The site on this Streptomyces DUF2690 domain-containing protein posed a problem of mixed chemistry. Its strands placed small residues such as serine and glycine among aromatic rings and charged side chains, so a binder had to cover the surface while satisfying its polar groups. The starting point was a helical minibinder of 77 residues. All structures and binding effects described here were computed, and none was measured.

Target sequence: MKRSLRRAAGGATASLSLALVLAGVNASPAAATASCYGASCNGLNPAKTTCANDARTVKKGPFIDMELRYSPSCRSAWARIGGHAPRGIKLTIRNTKGNVYSGNIAASGGGYFSVMVNDKDIKAWACGSWYANGSDQHECTDSY

Starting binder sequence: SLADDFSEDVDVDGMTEEEIDAELQAMFAFFNRFEAGLSPSDVDALFKASTPAAREYRALFRIYQTFMEKVDRKRAA

Folding the sequences together gives this model.
Amino acid sequence: MKRSLRRAAGGATASLSLALVLAGVNASPAAATASCYGASCNGLNPAKTTCANDARTVKKGPFIDMELRYSPSCRSAWARIGGHAPRGIKLTIRNTKGNVYSGNIAASGGGYFSVMVNDKDIKAWACGSWYANGSDQHECTDSY
Amino acid sequence: SLADDFSEDVDVDGMTEEEIDAELQAMFAFFNRFEAGLSPSDVDALFKASTPAAREYRALFRIYQTFMEKVDRKRAA
């Protein structure tokens, strides 16, 4: 029990020492162990994995701010759009290995996101499609 | 045609949320099959070209849009 919480707990100032726990780790357990990696992420819901924990937006589309999300720990990518999404938006996530998924998962804070594709050593991009002003509309991010 | 598996005349008011989700997943599966193996430029062409495949894709997209419009009205009621 090296620097075990036991020692701190024994002192009853466990919260102190637990807070310290703190310290000891530069990476959370989630960051140290990805739920999936590269190809094993294909088709998985990022909110049900650790991949959402370190995700960042790496590309944006030019008209409705479609986002390409990327998880460095999972080497995976997915589409996201905020609560400003056009009515009837259809999200699609694709990569250069031929994986493609259409579909919207409602985000708890508003908007939608897609399932993931593999983005390990390959490229992925996100697209949104909708209908407005009498015509079909389509926007994609650049690839990452 | 893949669009013939779906109709704009679906009675959404009589559907449960589970039935609505199943219909959406079926439409998404068809979109994925249209798009499988296409280059990015080939996908972009589905929205512009006069080919039979591109017209079928847009017809399915219109069915999807009509379905979602009805779903949105039902959920707002």
């Amino acid at each position: 029990m090296k620097r075990s919480l036991r020692r701190a707990a024994g002192g009853a100032t466990a919260s102190l020492s637990l807070a310290l726990v703190l310290a000891g780790v530069n990476a959370s357990p989630a960051a140290a162990t990805a739920s999936c990696y590269g190809a094993s992420c294909n088709g998985l819901n990022p909110a049900k994995t650790t991949c959402a924990n370190d995700a960042r937006t790496v590309k944006k589309g030019p008209f409705i701010d479609m986002e390409l999300r990327y998880s460095p720990s999972c080497r995976s990518a997915w589409a996201r759009i905020g609560g400003h999404a056009p009515r009837g938006i259809k999200l699609t996530i694709r990569n250069t290995k031929g994986n493609v998924y259409s579909g919207n998962i409602a985000a708890s804070g508003g908007g939608y996101f897609s399932v993931m594709v593999n983005d390990k050593d390959i490229k992925a991009w996100a697209c949104g499609s909708w209908y407005a002003n009498g015509s079909d509309q389509h926007e994609c991010t650049d690839s990452y | 045609s893949l669009a013939d598996d779906f109709s704009e005349d679906v009675d959404v008011d009589g559907m449960t949320e589970e039935e609505i989700d199943a219909e959406l997943q079926a439409m998404f599966a068809f979109f994925n099959r249209f798009e499988a193996g296409l280059s990015p430029s080939d996908v972009d062409a589905l929205f512009k070209a006069s080919t039979p495949a591109a017209r079928e894709y847009r017809a399915l997209f219109r069915i999807y849009q009509t379905f979602m419009e009805k779903v949105d009205r039902k959920r707002a009621a």

Every mutation was made in the binder, and each variant was built on and compared with the baseline, the best design up to that point.

The mutation p.Arg62Pro replaced a helix 3 arginine that lay against target Tyr131 and formed a salt bridge with target Asp136. Applied to this binder, it was predicted to be detrimental to binding. The variant had no reliable placement on the target. Proline cannot form that salt bridge and lacks the amide hydrogen a helix needs, and either deficit may have contributed.

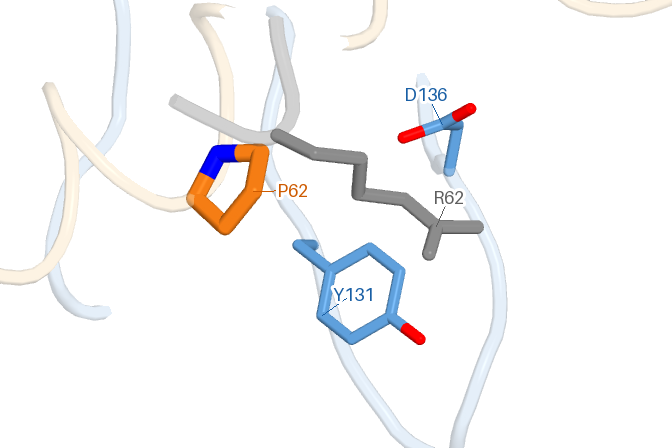
The p.Arg62Pro site beside target Tyr131 and Asp136, with the old side chain in gray, the new one in orange and target residues in blue. Here and below, any dashes link polar atoms that lie close in one sampled model; the text goes by what most predictions agree on, which may be fewer bonds.

In helix 1, p.Phe28Leu altered a ring that rested on target Lys90, Ser102 and Gly103. With leucine there, the binder appeared to bind less tightly in the model, and its position became uncertain. Glycine leaves a strand's backbone exposed, and a flat ring probably covered that patch better than a branched chain could.

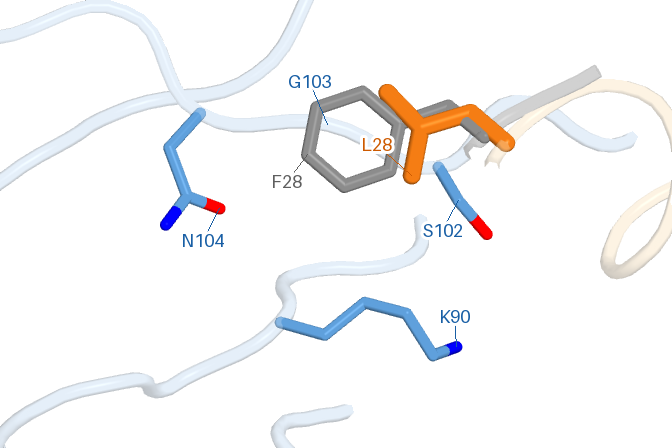
Close-up of p.Phe28Leu with target Lys90, Ser102, Gly103 and Asn104.

The helix 2 mutation p.Asp44Ser shortened a residue that hydrogen-bonded to target His138. As long as it was included, the binder was expected to track the baseline closely. Serine kept the hydrogen bond, and binder Asn32 gained packing against target Ser102. The negative charge therefore seemed dispensable, but the baseline was retained.

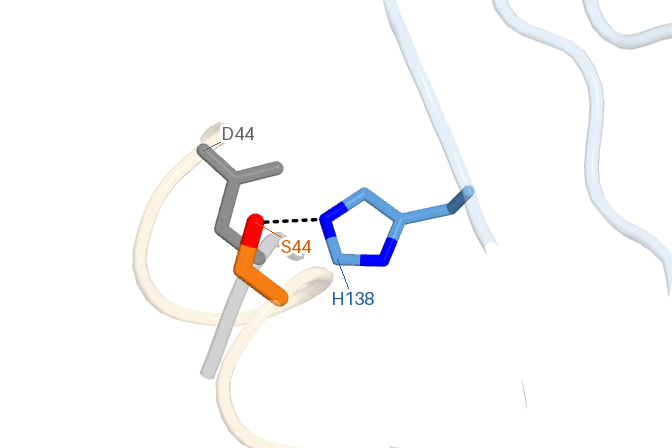
Close-up of p.Asp44Ser with target His138.

In p.Pro40Ile + p.Arg58Tyr, the helix 2 proline had leaned on target Trp125, while the helix 3 arginine had only grazed target Asp136. Carrying both mutations, the design was predicted to be a much weaker binder than the baseline. No dependable complex emerged. Proline rings stack well on tryptophan, so losing that fit was a plausible cause, although the tyrosine could also have been responsible.

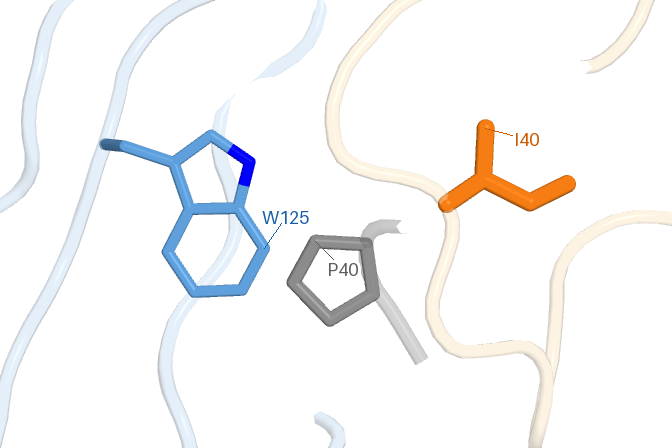
The p.Pro40Ile site with target Trp125, with the variant overlaid on the baseline pose.

The mutation p.Phe28Ile put another aliphatic residue in place of the ring over target Lys90, Ser102 and Gly103. Due to this change, the modelled interaction was severely undermined. The binder could not be placed with confidence. Like leucine, isoleucine offers no flat face, and its branch close to the backbone may have suited the helix even less.

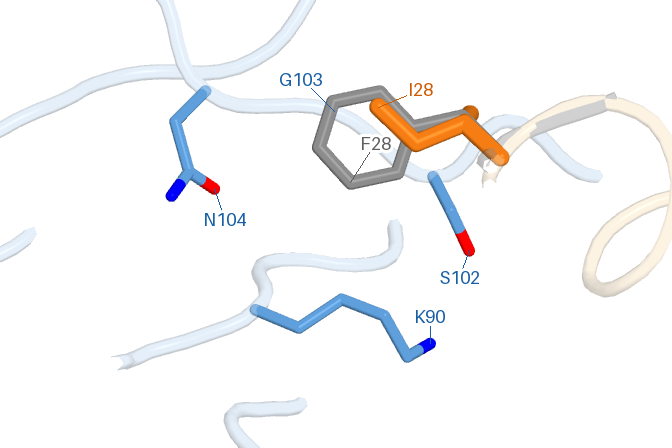
The p.Phe28Ile site with target Lys90, Ser102, Gly103 and Asn104, superimposed on the baseline pose.

The pair p.Ala36Leu + p.Phe61Ile changed a loop alanine at the edge of target Val100 and a helix 3 ring that contacted target Lys90, Ser129, Trp130 and Asp136. It greatly weakened predicted binding and left the binding mode unresolved. The broad reach of Phe61 made its loss the likelier cause, but the mutations were not tested separately.

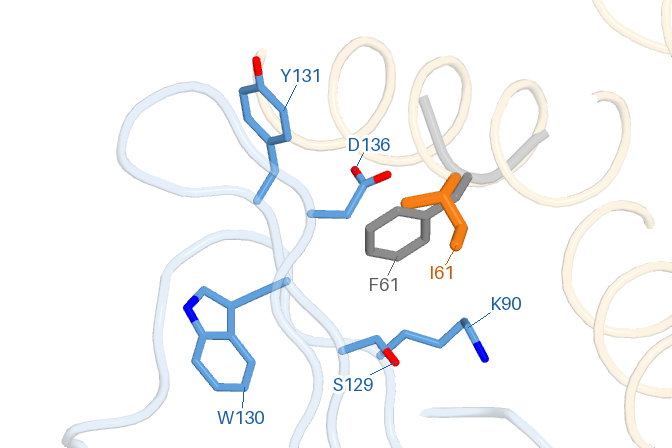
The p.Phe61Ile site with target Lys90, Ser129, Trp130, Tyr131 and Asp136, overlaid on the baseline pose.

On its own, p.Phe61Glu put an acid in place of that same ring, between target Lys90 and Asp136. Applied to this binder, it was computed to be harmful to binding. No trustworthy arrangement was obtained. Glutamate might have paired with the lysine, but the lost aromatic surface and repulsion from the aspartate probably outweighed any such gain.

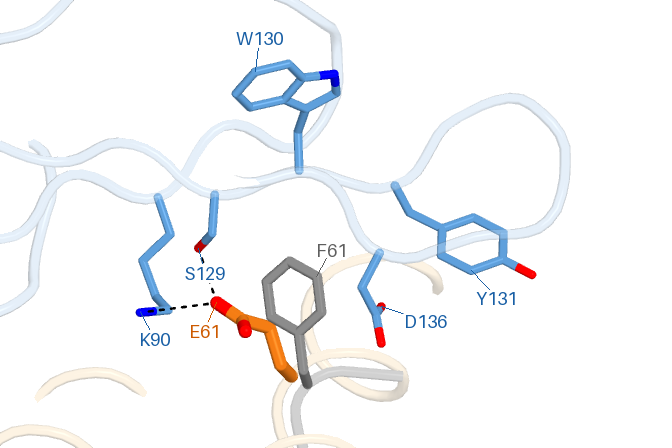
Close-up of p.Phe61Glu with target Lys90, Ser129, Trp130, Tyr131 and Asp136.

The combination p.Phe47Arg + p.Phe61Gly exchanged the helix 2 ring lying on target Ser129 and His138 along with the helix 3 ring, which also touched Ser129. With both mutations, the modelled binder appeared to bind far less tightly and had no well-defined position. Glycine presumably left a gap and loosened the helix, so little could be concluded about arginine at position 47.

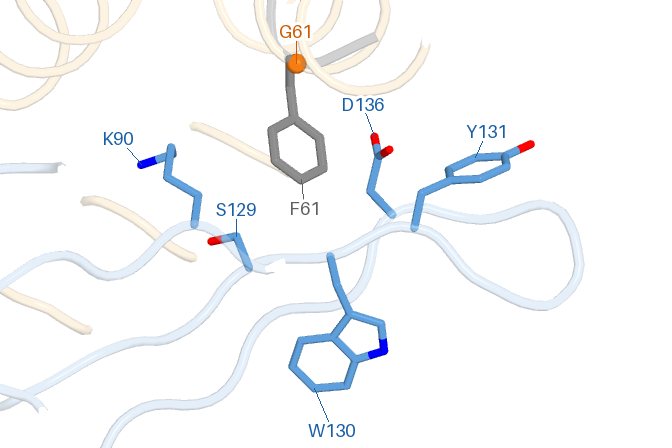
The p.Phe61Gly site with target Lys90, Ser129, Trp130, Tyr131 and Asp136, superimposed on the baseline pose.

In p.Pro40Ser + p.Arg62Glu, the residues replaced were the proline on target Trp125 and the arginine that met target Tyr131 and Asp136. As long as this pair was included, the binder was predicted to underperform the baseline. Its placement was again uncertain. Serine offered the tryptophan less surface, and glutamate brought a like charge toward the aspartate; either could have accounted for the loss.

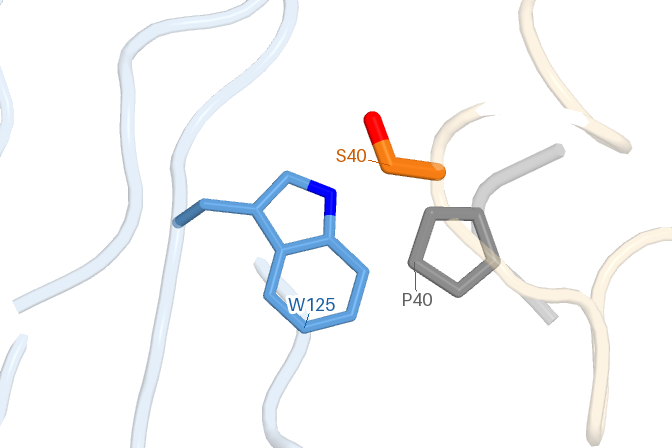
Close-up of p.Pro40Ser with target Trp125.

The variant p.Phe28Ile + p.Asp44His altered both the ring over target Lys90, Ser102 and Gly103 and the hydrogen-bond partner of target His138. Carrying these mutations, it was probably a far weaker binder, according to the prediction. No credible docking resulted. Isoleucine alone had produced a similarly large loss, so the effect of histidine remained unknown.

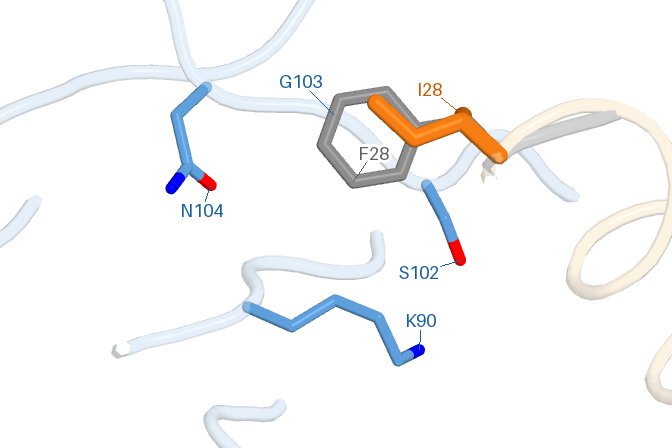
The p.Phe28Ile site in the double mutant with target Lys90, Ser102, Gly103 and Asn104, overlaid on the baseline pose.

Two polar residues became hydrophobic in p.Asn32Leu + p.Arg62Leu. The helix 1 asparagine had touched target Tyr101 and hydrogen-bonded to the backbone and side chain of target Ser102, while the arginine had engaged target Tyr131 and Asp136. Due to the pair, the computed interaction was badly undermined, and no convincing complex formed. Leucine side chains can supply neither hydrogen bonds nor salt bridges, which may have left target polar groups covered but unpaired.

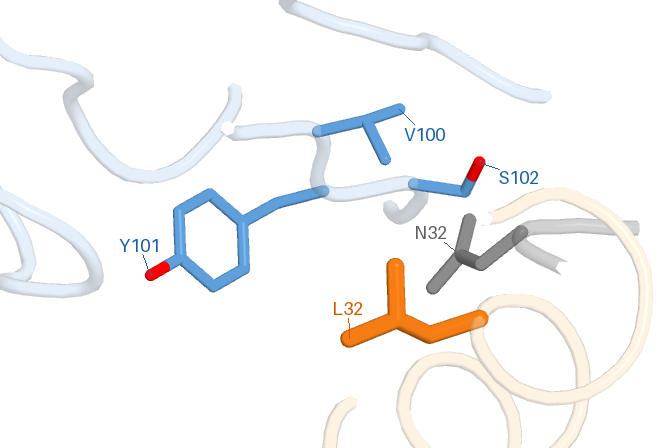
Close-up of p.Asn32Leu with target Val100, Tyr101 and Ser102.

The variant p.Phe47Trp + p.Asp72Pro enlarged the ring on target Ser129 and His138 and replaced a loop aspartate that formed a salt bridge with target Arg87. The pair strengthened predicted binding, and this variant became the baseline. Trp47 kept both contacts and also reached target Asp136, whereas Pro72 made no lasting contact. The binder shifted, bringing its Phe28 against target Asn104, its Met68 against target Gly88, and its Glu35 into a hydrogen bond with target Ser102. The salt bridge from binder Glu35 to target Arg94 and the hydrogen bond from binder Asp44 to target His138 were lost. The wider indole may have driven the gain, but stiffening of the loop by proline could not be excluded.

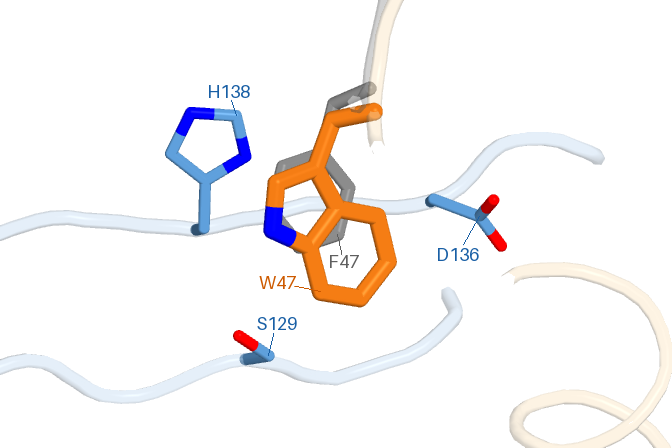
Close-up of p.Phe47Trp with target Ser129, Asp136 and His138.

On this baseline, p.Phe28Glu replaced a ring that now spanned target Ser102, Gly103 and Asn104. Applied here, it was predicted to be highly detrimental to binding. Glu28 still touched Ser102 and Gly103 but not Asn104, and the binder moved. Binder Glu35 exchanged its hydrogen bond to Ser102 for renewed bonds to target Arg94, and Trp47 gained one to target His138, while binder Tyr64 lost its hydrogen bonds to target Ile89 and Asn104. A carboxylate was probably a poor cover for a patch suited to a flat ring.

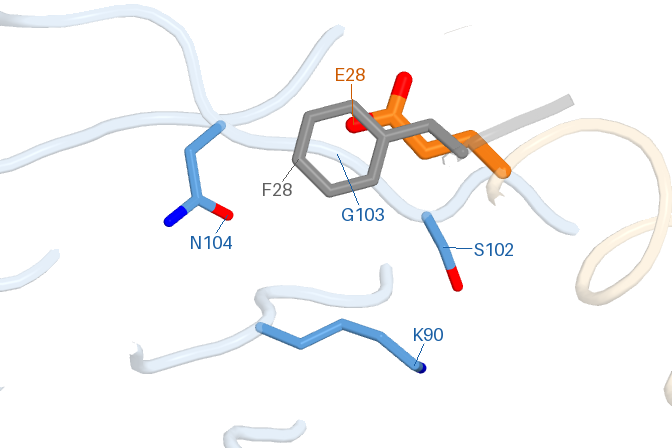
Close-up of p.Phe28Glu with target Lys90, Ser102, Gly103 and Asn104.

The pair p.Phe28Tyr + p.Phe61Val added a hydroxyl to that ring and shrank the residue lying on target Lys90, Ser129, Trp130 and Asp136. With these mutations, the binder appeared in the model to bind much less tightly. Tyr28 kept all the phenylalanine's contacts and added a hydrogen bond to the backbone of target Asn104, but Val61 only brushed Lys90 and Ser129. Hydrogen bonds from binder Glu35 to target Ser102 and from binder Gln65 to target Gly88 disappeared, and new packing on target Arg87, Ala106 and Tyr112 did not compensate. The contacts pointed to valine as the likelier liability, though tyrosine was never tested alone.

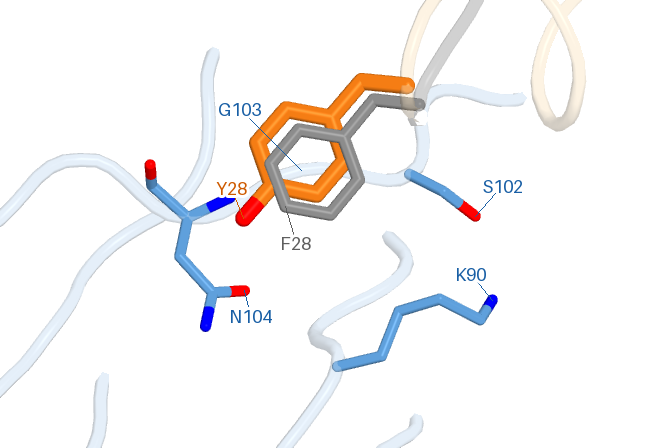
Close-up of p.Phe28Tyr with target Lys90, Ser102, Gly103 and Asn104.

In p.Asn32Thr + p.Ala36Lys, the asparagine had lain against target Tyr101 and Ser102 and hydrogen-bonded to the Ser102 backbone, and the alanine had skimmed target Val100. As long as both mutations were included, the binder was expected to outbind the baseline, and both were carried forward. Thr32 kept only the backbone hydrogen bond, and Lys36 had no persistent partner on the target. Binder Glu35 recovered its salt bridge with target Arg94, which may have helped, but the mutated residues' own contacts did not explain the gain.

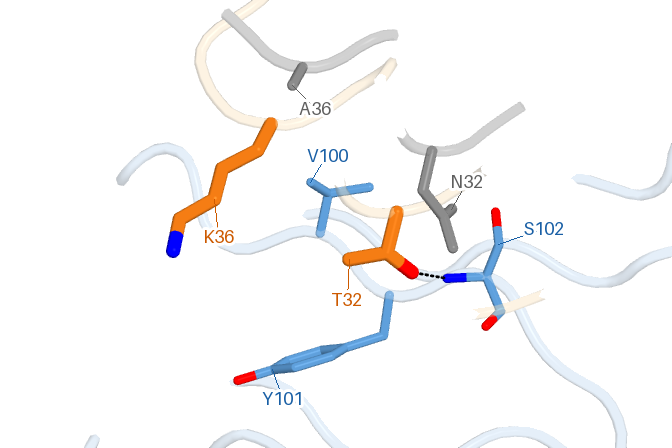
Close-up of p.Asn32Thr + p.Ala36Lys with target Val100, Tyr101 and Ser102.

The mutation p.Phe28Leu was then applied to this baseline, where the ring covered target Ser102, Gly103 and Asn104. Carrying it, the design was predicted to be a much weaker binder, with no reliable position on the target. The gains made elsewhere had apparently not relieved the need for a ring here.

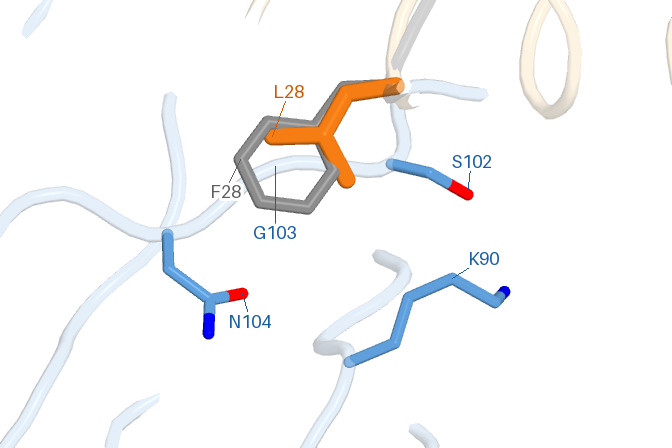
Close-up of p.Phe28Leu in the updated binder with target Lys90, Ser102, Gly103 and Asn104.

The mutation p.Thr32Asp replaced a residue whose only contact was a hydrogen bond to the backbone of target Ser102. Due to this change, the predicted interaction was reinforced, and the variant became the baseline. Asp32 kept that bond, added another to the Ser102 side chain, and fitted against target Val100, Tyr101 and Ser102. Elsewhere, binder Trp47 gained a hydrogen bond to target His138, and binder Tyr64 gained packing and a backbone hydrogen bond at target Gly88, while binder Arg62 left target Tyr131. The short carboxylate probably suited this spot because it could accept hydrogen bonds from both the serine's backbone and its hydroxyl.

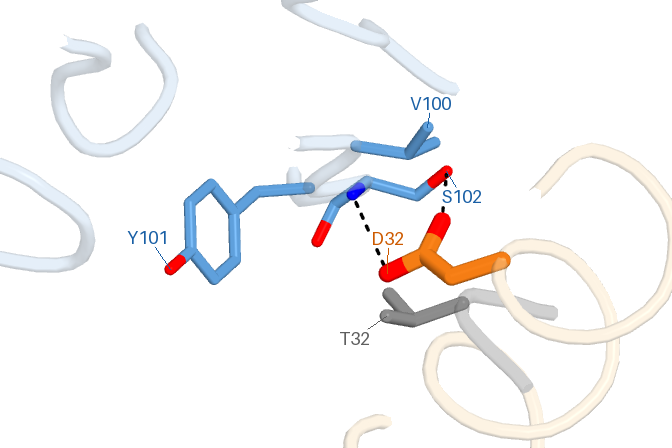
Close-up of p.Thr32Asp with target Val100, Tyr101 and Ser102.

The best design overall carried p.Asn32Asp + p.Ala36Lys + p.Phe47Trp + p.Asp72Pro. It was predicted to bind far better than the starting binder, and its interface was modelled with confidence.

Final binder sequence: SLADDFSEDVDVDGMTEEEIDAELQAMFAFFDRFEKGLSPSDVDALWKASTPAAREYRALFRIYQTFMEKVPRKRAA

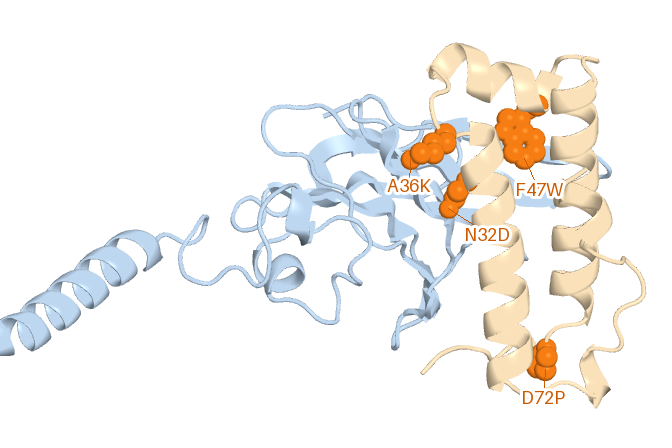
The whole final complex, with the target in pale blue, the binder in pale orange and side chains that differ from the start as orange spheres.

Taken together, the predictions favored three aromatic anchors on the binder: Phe28 over target Lys90 and Ser102 to Asn104, Phe61 against target Lys90, Ser129, Trp130 and Asp136, and Trp47 on target Ser129, Asp136 and His138, although tryptophan was tested only together with Pro72. At binder position 32 they favored a short hydrogen-bond acceptor facing target Ser102, with aspartate preferred to threonine. Binder Glu35 paired with target Lys90 and Arg94, and binder Tyr64 and Gln65 bonded to the target backbone around Gly88 and Ile89, but these positions were never varied. Position 44 tolerated serine, and binder Arg73 remained near the like charge of target Arg87, an untested possible liability. The predictions disfavored aliphatic or acidic replacements for Phe28, and every variant that replaced Phe61, Pro40 or Arg62 was also computed to bind less well, though most of those carried a second mutation.